# Substitutions in an antibody Fv against adenosylmethionine decarboxylase

The target was adenosylmethionine decarboxylase from a Thermodesulfobacteriota bacterium.

Target sequence: MEGKTLLVNIYNVLPELLSSDEIVKLLLIRTIEAADMTPVLHTLQIAHFPIPVKDKGFRGEYGLSAGIVLIESHVYIHTWPEKNYMRYEMSSCKDFGEKKVLNVLKTILGNKIKIEYQAIPWEIKNE

Starting Fv, with heavy (HC) and light (LC) chains each numbered sequentially: VH: EVQLQQSGPELVRPGASMKISCKASGYGSLFDSMNWVKQSHGKNLEWIGLIYEILSFTSYNQKFKGKATLTVDKSSSTAYMELLSLTSEDSAVYYCAREEYDQDTGVRYTYWGQGTTLTVSS VL: QAVVTQESALTTSPGETVTLTCRSSTGAILDYNDLNWVQEKPDHLFTGLIGGVSNRIPGVPARFSGSLIGDKAALTITGAQTEDEAIYFCALLVGPGTVFGGGTKLTVL

This is the structural model for those sequences.
């Protein structure tokens, strides 16, 4: 069985988009749709940073981390609003159109973003 | 053939709330969404928000946050928009518009309801 | 924020080809964008025509086509008919949601 992981670095993103639960959820859902994947609905999680840590103040830079499990593996996002930057990761045992996923990111985040990406193939061996 | 049926026209008083329904007559897929649109007198269209029918995820135009609430009853294939604290500026025709995702083309096709006229009288 | 701009009015005659355009303030409209064309006829009758820039919605007459011309989206009516007299809106997905153009009133004389 073969699969791949798409790793995307996204620069020049407006900070207000990177702090928005609605935008990040929309990114997850629309990229899952474009990749023809199936989300496991109850697994959608969002964490906001920094978080309070008892007796240590706050932990983590500003931003959010969000993910959802797919039948085919997962999708995750982590944002850094102060750096105008986010990471996007999709991993799947089902092939998908990387360009379709990237086009969704550009549509939602705007045409002025800068994207750097790589797709890392993997395989499940019968040993 | 009509695929979306909205509730009928409403006359309400300022300060009231009201809920518009939009019933779909077909099976929805995972990525289908119901959009809501306001048409003010003079032809302007404003997108209010959307709700994914099965996922129940919502996205709102910032202008309508706190004014509109979108929900879905999955068992009846009916979407609802509730408008709060009505004023004369809310008098308009409101539409539901369903986006159906076509897996073969990767494109969303849009189908519109017949509209619901809301009049907020003084 | 994003502004979508259309001609306010156009006039054509039966049998002629007419092109309506749609421009976004956020930049060029691209072939992968979610841009829709919608027709409004009297008594609030809205009918979707085009999805995804160029894809005709099933049941829409073949005289309607969507394309890109430079940085703009275009709706072309090849062989306009008197029943095509209507208001035409484009709608573009930008950021969190959809932005509508101001609409083009098409008169068919």
């Amino acid at each position: 069985m073969e699969g791949k992981t798409l790793l995307v670095n996204i620069y020049n993103v407006l900070p207000e988009l990177l702090s928005s639960d609605e935008i990040v959820k929309l990114l997850l859902i629309r990229t899952i749709e474009a990749a023809d994947m199936t989300p496991v609905l109850h697994t959608l999680q969002i964490a906001h940073f920094p978080i309070p840590v008892k007796d240590k103040g706050f932990r983590g830079e500003y931003g959010l981390s969000a993910g959802i499990v797919l039948i085919e593996s997962h999708v995750y996002i982590h944002t850094w609003p102060e750096k105008n930057y986010m990471r996007y990761e999709m991993s799947s045992c089902k092939d998908f159109g990387e360009k379709k996923v990237l086009n969704v990111l550009k549509t939602i985040l705007g045409n002025k973003i800068k994207i750097e990406y790589q797709a890392i193939p993997w395989e499940i061996k019968n040993e | 053939e009509v695929q979306l049926q909205q509730s009928g026209p409403e006359l309400v008083r300022p300060g009231a709330s009201m809920k518009i329904s939009c019933k779909a007559s077909g099976y929805g897929s995972l990525f289908d969404s119901m959009n809501w649109v306001k048409q003010s007198h003079g032809k302007n269209l404003e997108w209010i928000g959307l709700i994914y029918e099965i996922l129940s995820f919502t996205s709102y135009n910032q202008k309508f946050k706190g004014k509109a609430t979108l929900t879905v009853d999955k068992s009846s294939s009916t979407a609802y928009m509730e408008l709060l604290s009505l004023t004369s500026e809310d008098s308009a025709v409101y539409y539901c518009a369903r986006e159906e995702y076509d897996q073969d083309t990767g494109v969303r096709y849009t189908y519109w309801g017949q509209g619901t006229t809301l009049t907020v009288s003084s | 924020q994003a502004v979508v701009t259309q001609e306010s009015a156009l006039t054509t005659s039966p049998g002629e080809t007419v092109t309506l355009t749609c421009r976004s303030s956020t930049g060029a409209i691209l072939d992968y964008n979610d841009l829709n064309w919608v027709q409004e006829k009297p008594d609030h009758l809205f009918t979707g025509l085009i999805g995804g820039v160029s894809n005709r919605i099933p049941g829409v007459p073949a005289r309607f086509s969507g394309s890109l011309i430079g940085d703009k989206a275009a709706l072309t009516i090849t062989g306009a008919q008197t029943e095509d007299e209507a208001i035409y809106f484009c709608a573009l997905l930008v950021g969190p949601g959809t932005v509508f153009g101001g609409g083009t009133k098409l008169t068919v004389l």

All structures and effects on binding were computed, not measured, and reflect how a structure prediction model judged the interface.

## Step 1: isoleucine in place of HC Leu55

This CDR-H2 substitution left predicted affinity about the same. Both isomers lay against target Ile29 and Leu41, apparently suiting that hydrophobic patch equally. The starting design remained the parent, the basis for the next step.

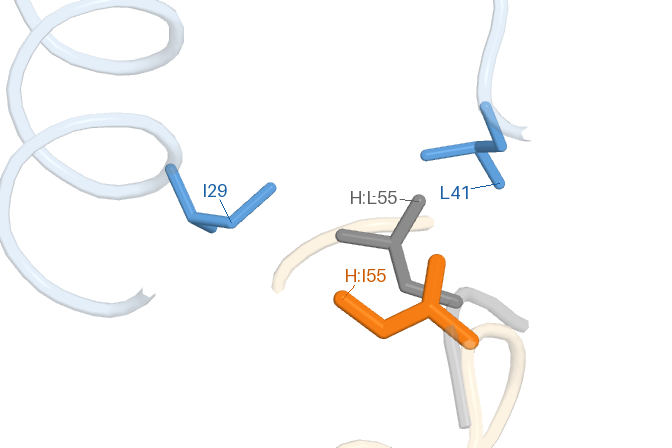
Isoleucine (orange) in place of HC Leu55 (gray), with target Ile29 and Leu41 (blue). The close-ups each come from a single predicted structure, whose polar contacts are dashed; some don't hold up in repeat predictions, and the text doesn't count them.

## Step 2: glutamate in place of HC Phe57

Predicted affinity hardly moved with glutamate at this CDR-H2 position. Phenylalanine had touched target Lys25, whereas glutamate met Ile29 and Leu44, perhaps an even trade. The parent was kept.

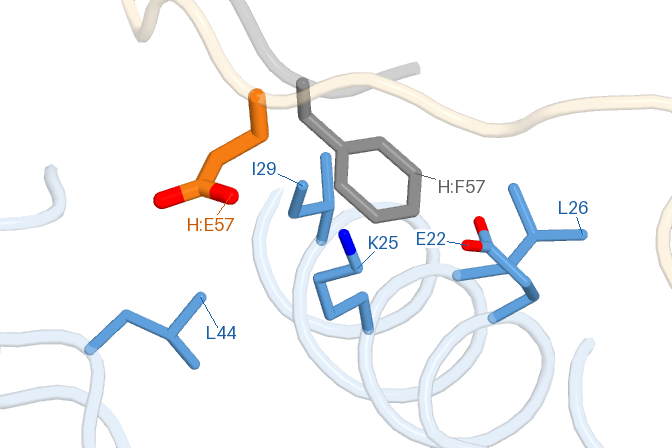
Glutamate in place of HC Phe57, with target Lys25, Ile29 and Leu44.

## Step 3: lysine in place of HC Phe57

Lysine decreased predicted affinity sharply and was dropped. The complex could not be modelled reliably, so repulsion from target Lys25 was only a possible cause.

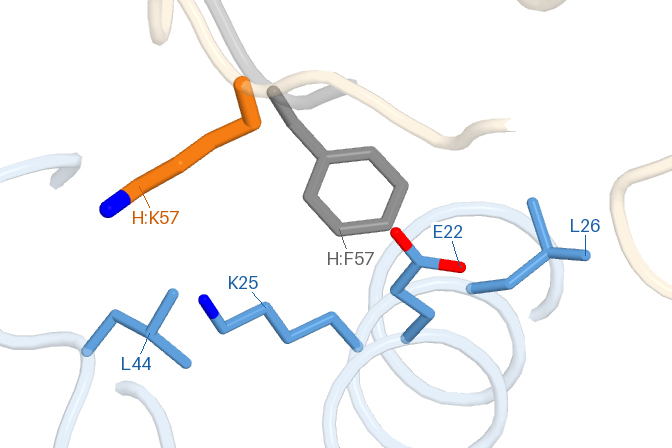
Lysine in place of HC Phe57, overlaid on the parent's pose near target Glu22 and Lys25.

## Step 4: valine in place of HC Arg108

With valine in CDR-H3, predicted affinity increased, giving a new parent. Arginine had formed a salt bridge with target Glu33 but also pressed against the positively charged Arg30. Valine made no lasting contact, suggesting that relief from repulsion outweighed the lost bridge. Elsewhere, HC Ile54 gained contact with target Ile29 and Leu41, while HC Lys65 lost its salt bridge to target Glu22.

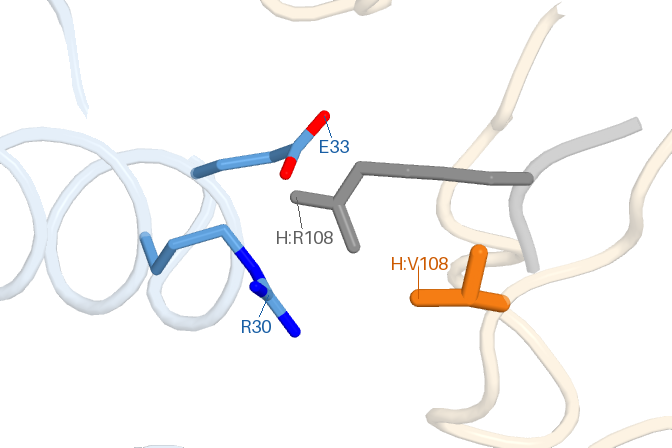
Valine in place of HC Arg108, with target Arg30 and Glu33.

## Step 5: methionine in place of HC Phe57

Methionine caused a large decrease in predicted affinity and was discarded. In this parent, the ring spanned target Glu22, Lys25, Leu26 and Ile29. Methionine reached Leu44 but gave up Glu22 and Leu26, perhaps because a flexible chain covered the helix less well.

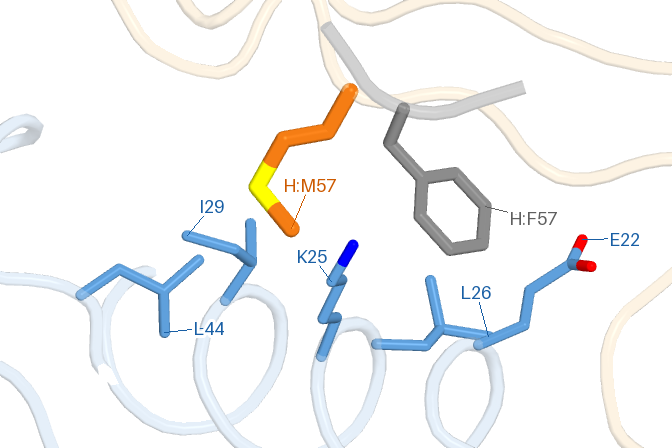
Methionine in place of HC Phe57, with target Glu22, Lys25, Leu26, Ile29 and Leu44.

## Step 6: tryptophan in place of HC Phe31

Predicted affinity decreased with tryptophan in CDR-H1, so phenylalanine stayed. It had nestled among target Ile29, Ile32, Glu33 and Pro39, whereas tryptophan, possibly too bulky, held no consistent contact.

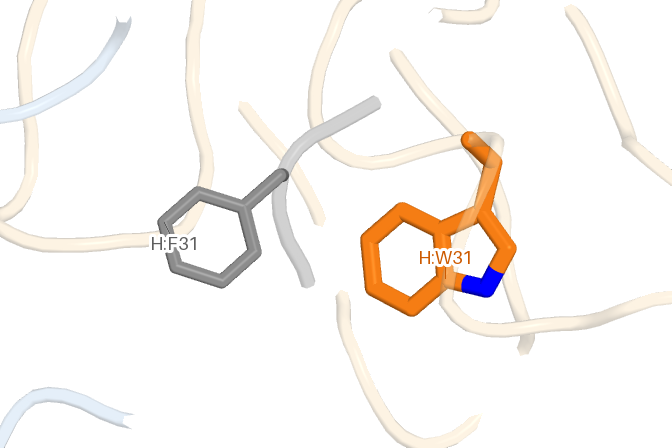
Tryptophan in place of HC Phe31, with the parent overlaid on the variant's pose and no target residue near enough to show.

## Step 7: arginine in place of HC Gln103

This CDR-H3 substitution decreased predicted affinity and was not kept. Glutamine had touched target Asp36 and hydrogen-bonded to the Glu33 backbone and, through its own backbone, to Lys100. Arginine exchanged those bonds for a salt bridge with Asp36, which apparently did not compensate.

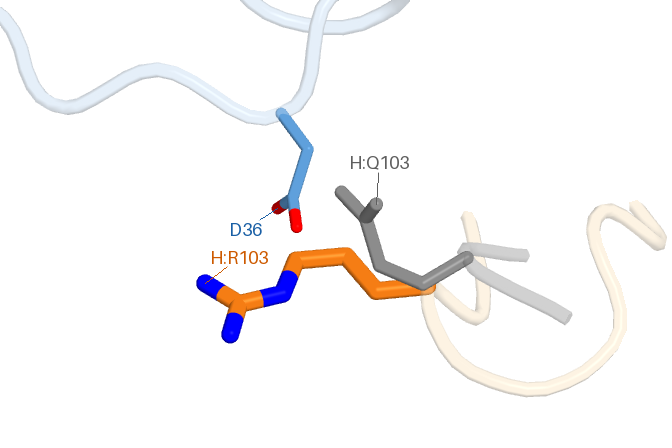
Arginine in place of HC Gln103 near target Asp36, with the parent overlaid on the variant's pose.

## Step 8: threonine in place of HC Phe57

A steep decrease in predicted affinity ruled out threonine. The short side chain retained target Lys25 and Ile29 but, like methionine, lost Glu22 and Leu26. HC Ser59 also lost its hydrogen bond to target Glu22, again suggesting poorer coverage of the helix.

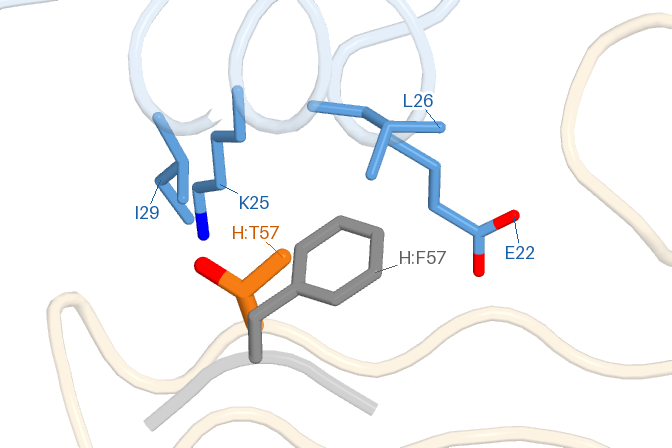
Threonine in place of HC Phe57, with target Glu22, Lys25, Leu26 and Ile29.

## Step 9: serine in place of LC Tyr32

Serine in CDR-L1 increased predicted affinity and was carried forward. Tyrosine had rested against target Asn103 and Lys106; serine instead made a backbone hydrogen bond to Thr107. HC Glu99 gained a salt bridge with target Arg30, and the HC Leu55 backbone bonded to target Lys25. Removing the ring may have let the Fv settle more favorably.

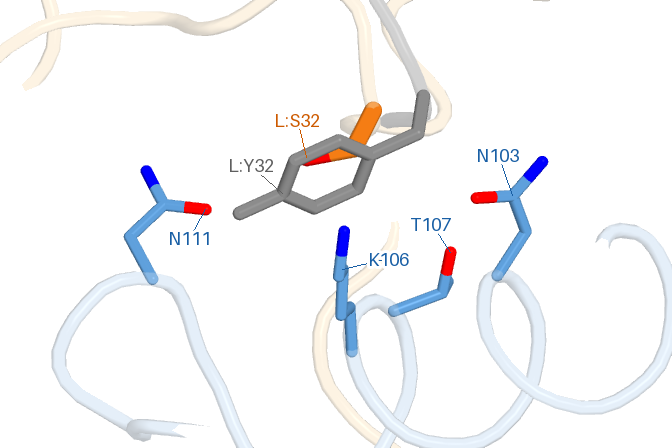
Serine in place of LC Tyr32, with target Asn103, Lys106 and Thr107.

## Step 10: tryptophan in place of HC Phe31

On the updated parent, tryptophan greatly decreased predicted affinity and was rejected. It touched the same target residues as phenylalanine, so its own contacts did not explain the result. Backbone hydrogen bonds from HC Leu55 to target Lys25 and from LC Gly95 to target Arg30 disappeared, possibly the cost of accommodating a larger ring.

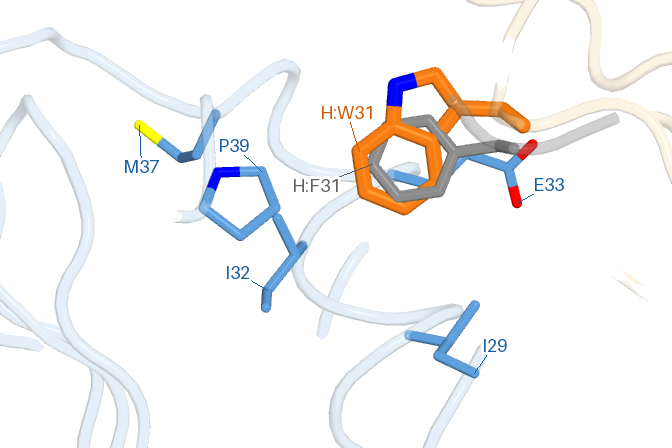
Tryptophan in place of HC Phe31, with target Ile29, Ile32, Glu33 and Pro39.

## Step 11: glutamate in place of HC Tyr52

Predicted affinity decreased sharply with this CDR-H2 substitution, and the parent stood. Tyrosine had leaned on target Ile29 and hydrogen-bonded to Arg30. Glutamate might have paired with that arginine, but no dependable pose emerged, hinting that the ring mattered.

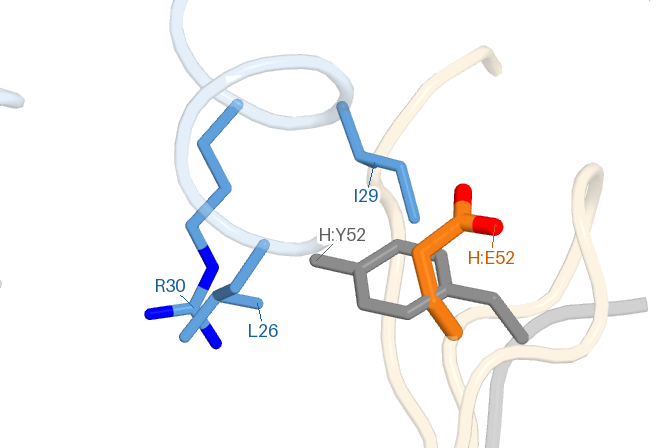
Glutamate in place of HC Tyr52, overlaid on the parent's pose near target Leu26, Ile29 and Arg30.

## Step 12: tyrosine in place of HC Phe31

Tyrosine brought a large decrease in predicted affinity and was set aside. It hydrogen-bonded to the backbone of target Met37 but lost Ile29 and Pro39. Together with the tryptophan results, this suggested a largely nonpolar site with little room beyond phenylalanine.

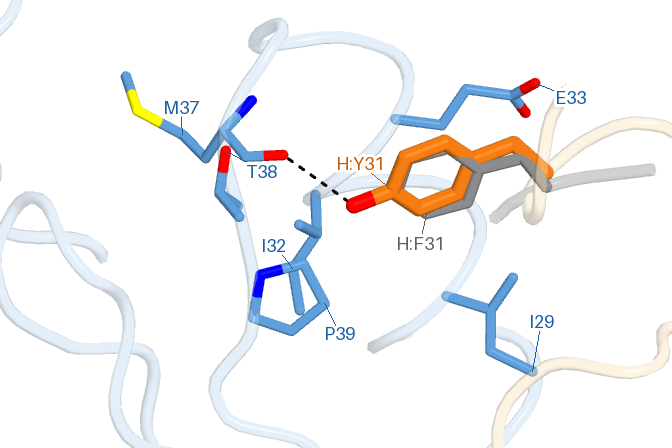
Tyrosine in place of HC Phe31, with target Ile29, Ile32, Met37 and Pro39.

## Step 13: tyrosine in place of HC Val108

Predicted affinity increased with tyrosine here, and this variant became the parent. Where valine had made no stable contact, tyrosine just grazed target Arg30 and Glu33. HC Tyr101 gained contact with target Lys100, and HC Gln103 added a hydrogen bond to it. The benefit may thus have been indirect, with the ring supporting CDR-H3 without restoring arginine's charge.

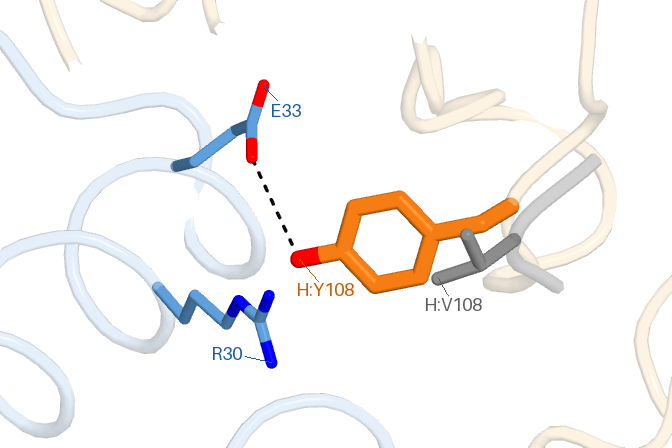
Tyrosine in place of HC Val108, with target Arg30 and Glu33.

## Step 14: alanine in place of LC Pro96

Alanine in CDR-L3 left predicted affinity essentially unchanged and was not adopted. Proline had sat against target Leu26, while alanine only brushed Glu22, Ile23 and Leu26. Changes elsewhere may have balanced out: HC Tyr52 picked up target Leu26, while LC Gly95 lost its bond to target Arg30.

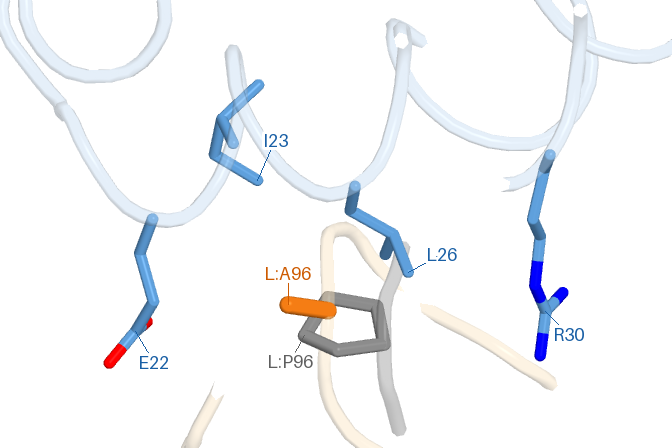
Alanine in place of LC Pro96, with target Glu22, Ile23 and Leu26.

## The final design and what the predictions favored

The best design came from step 13, with tyrosine in place of HC Arg108 and serine in place of LC Tyr32. Its predicted affinity was far above that of the start, and its interface was modelled with confidence.

Final sequence: VH: EVQLQQSGPELVRPGASMKISCKASGYGSLFDSMNWVKQSHGKNLEWIGLIYEILSFTSYNQKFKGKATLTVDKSSSTAYMELLSLTSEDSAVYYCAREEYDQDTGVYYTYWGQGTTLTVSS VL: QAVVTQESALTTSPGETVTLTCRSSTGAILDSNDLNWVQEKPDHLFTGLIGGVSNRIPGVPARFSGSLIGDKAALTITGAQTEDEAIYFCALLVGPGTVFGGGTKLTVL

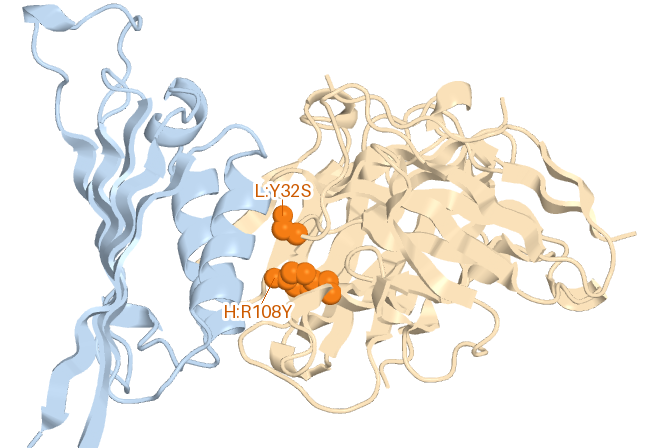
The final complex, with the target pale blue, the binder pale orange and the substituted side chains as orange spheres.

The predictions favored hydrophobic side chains around target Ile29: phenylalanine at HC 31 and 57, tyrosine at HC 52, and aliphatic residues at HC 54 and 55, where leucine and isoleucine served equally at 55. Polar contacts complemented this core, joining HC Glu99 to target Arg30, HC Gln103 to target Glu33 and Lys100, and CDR-L1 to target Thr107 and Asn111. A small residue was preferred at LC 32, and an uncharged one at HC 108, with tyrosine the best tried.

The predictions disfavored larger rings at HC 31, glutamate at HC 52, and arginine at HC 103 or 108, even though arginine formed salt bridges. At HC 57 they argued against lysine, methionine and threonine; glutamate was tolerated there, but was tried only in the starting design.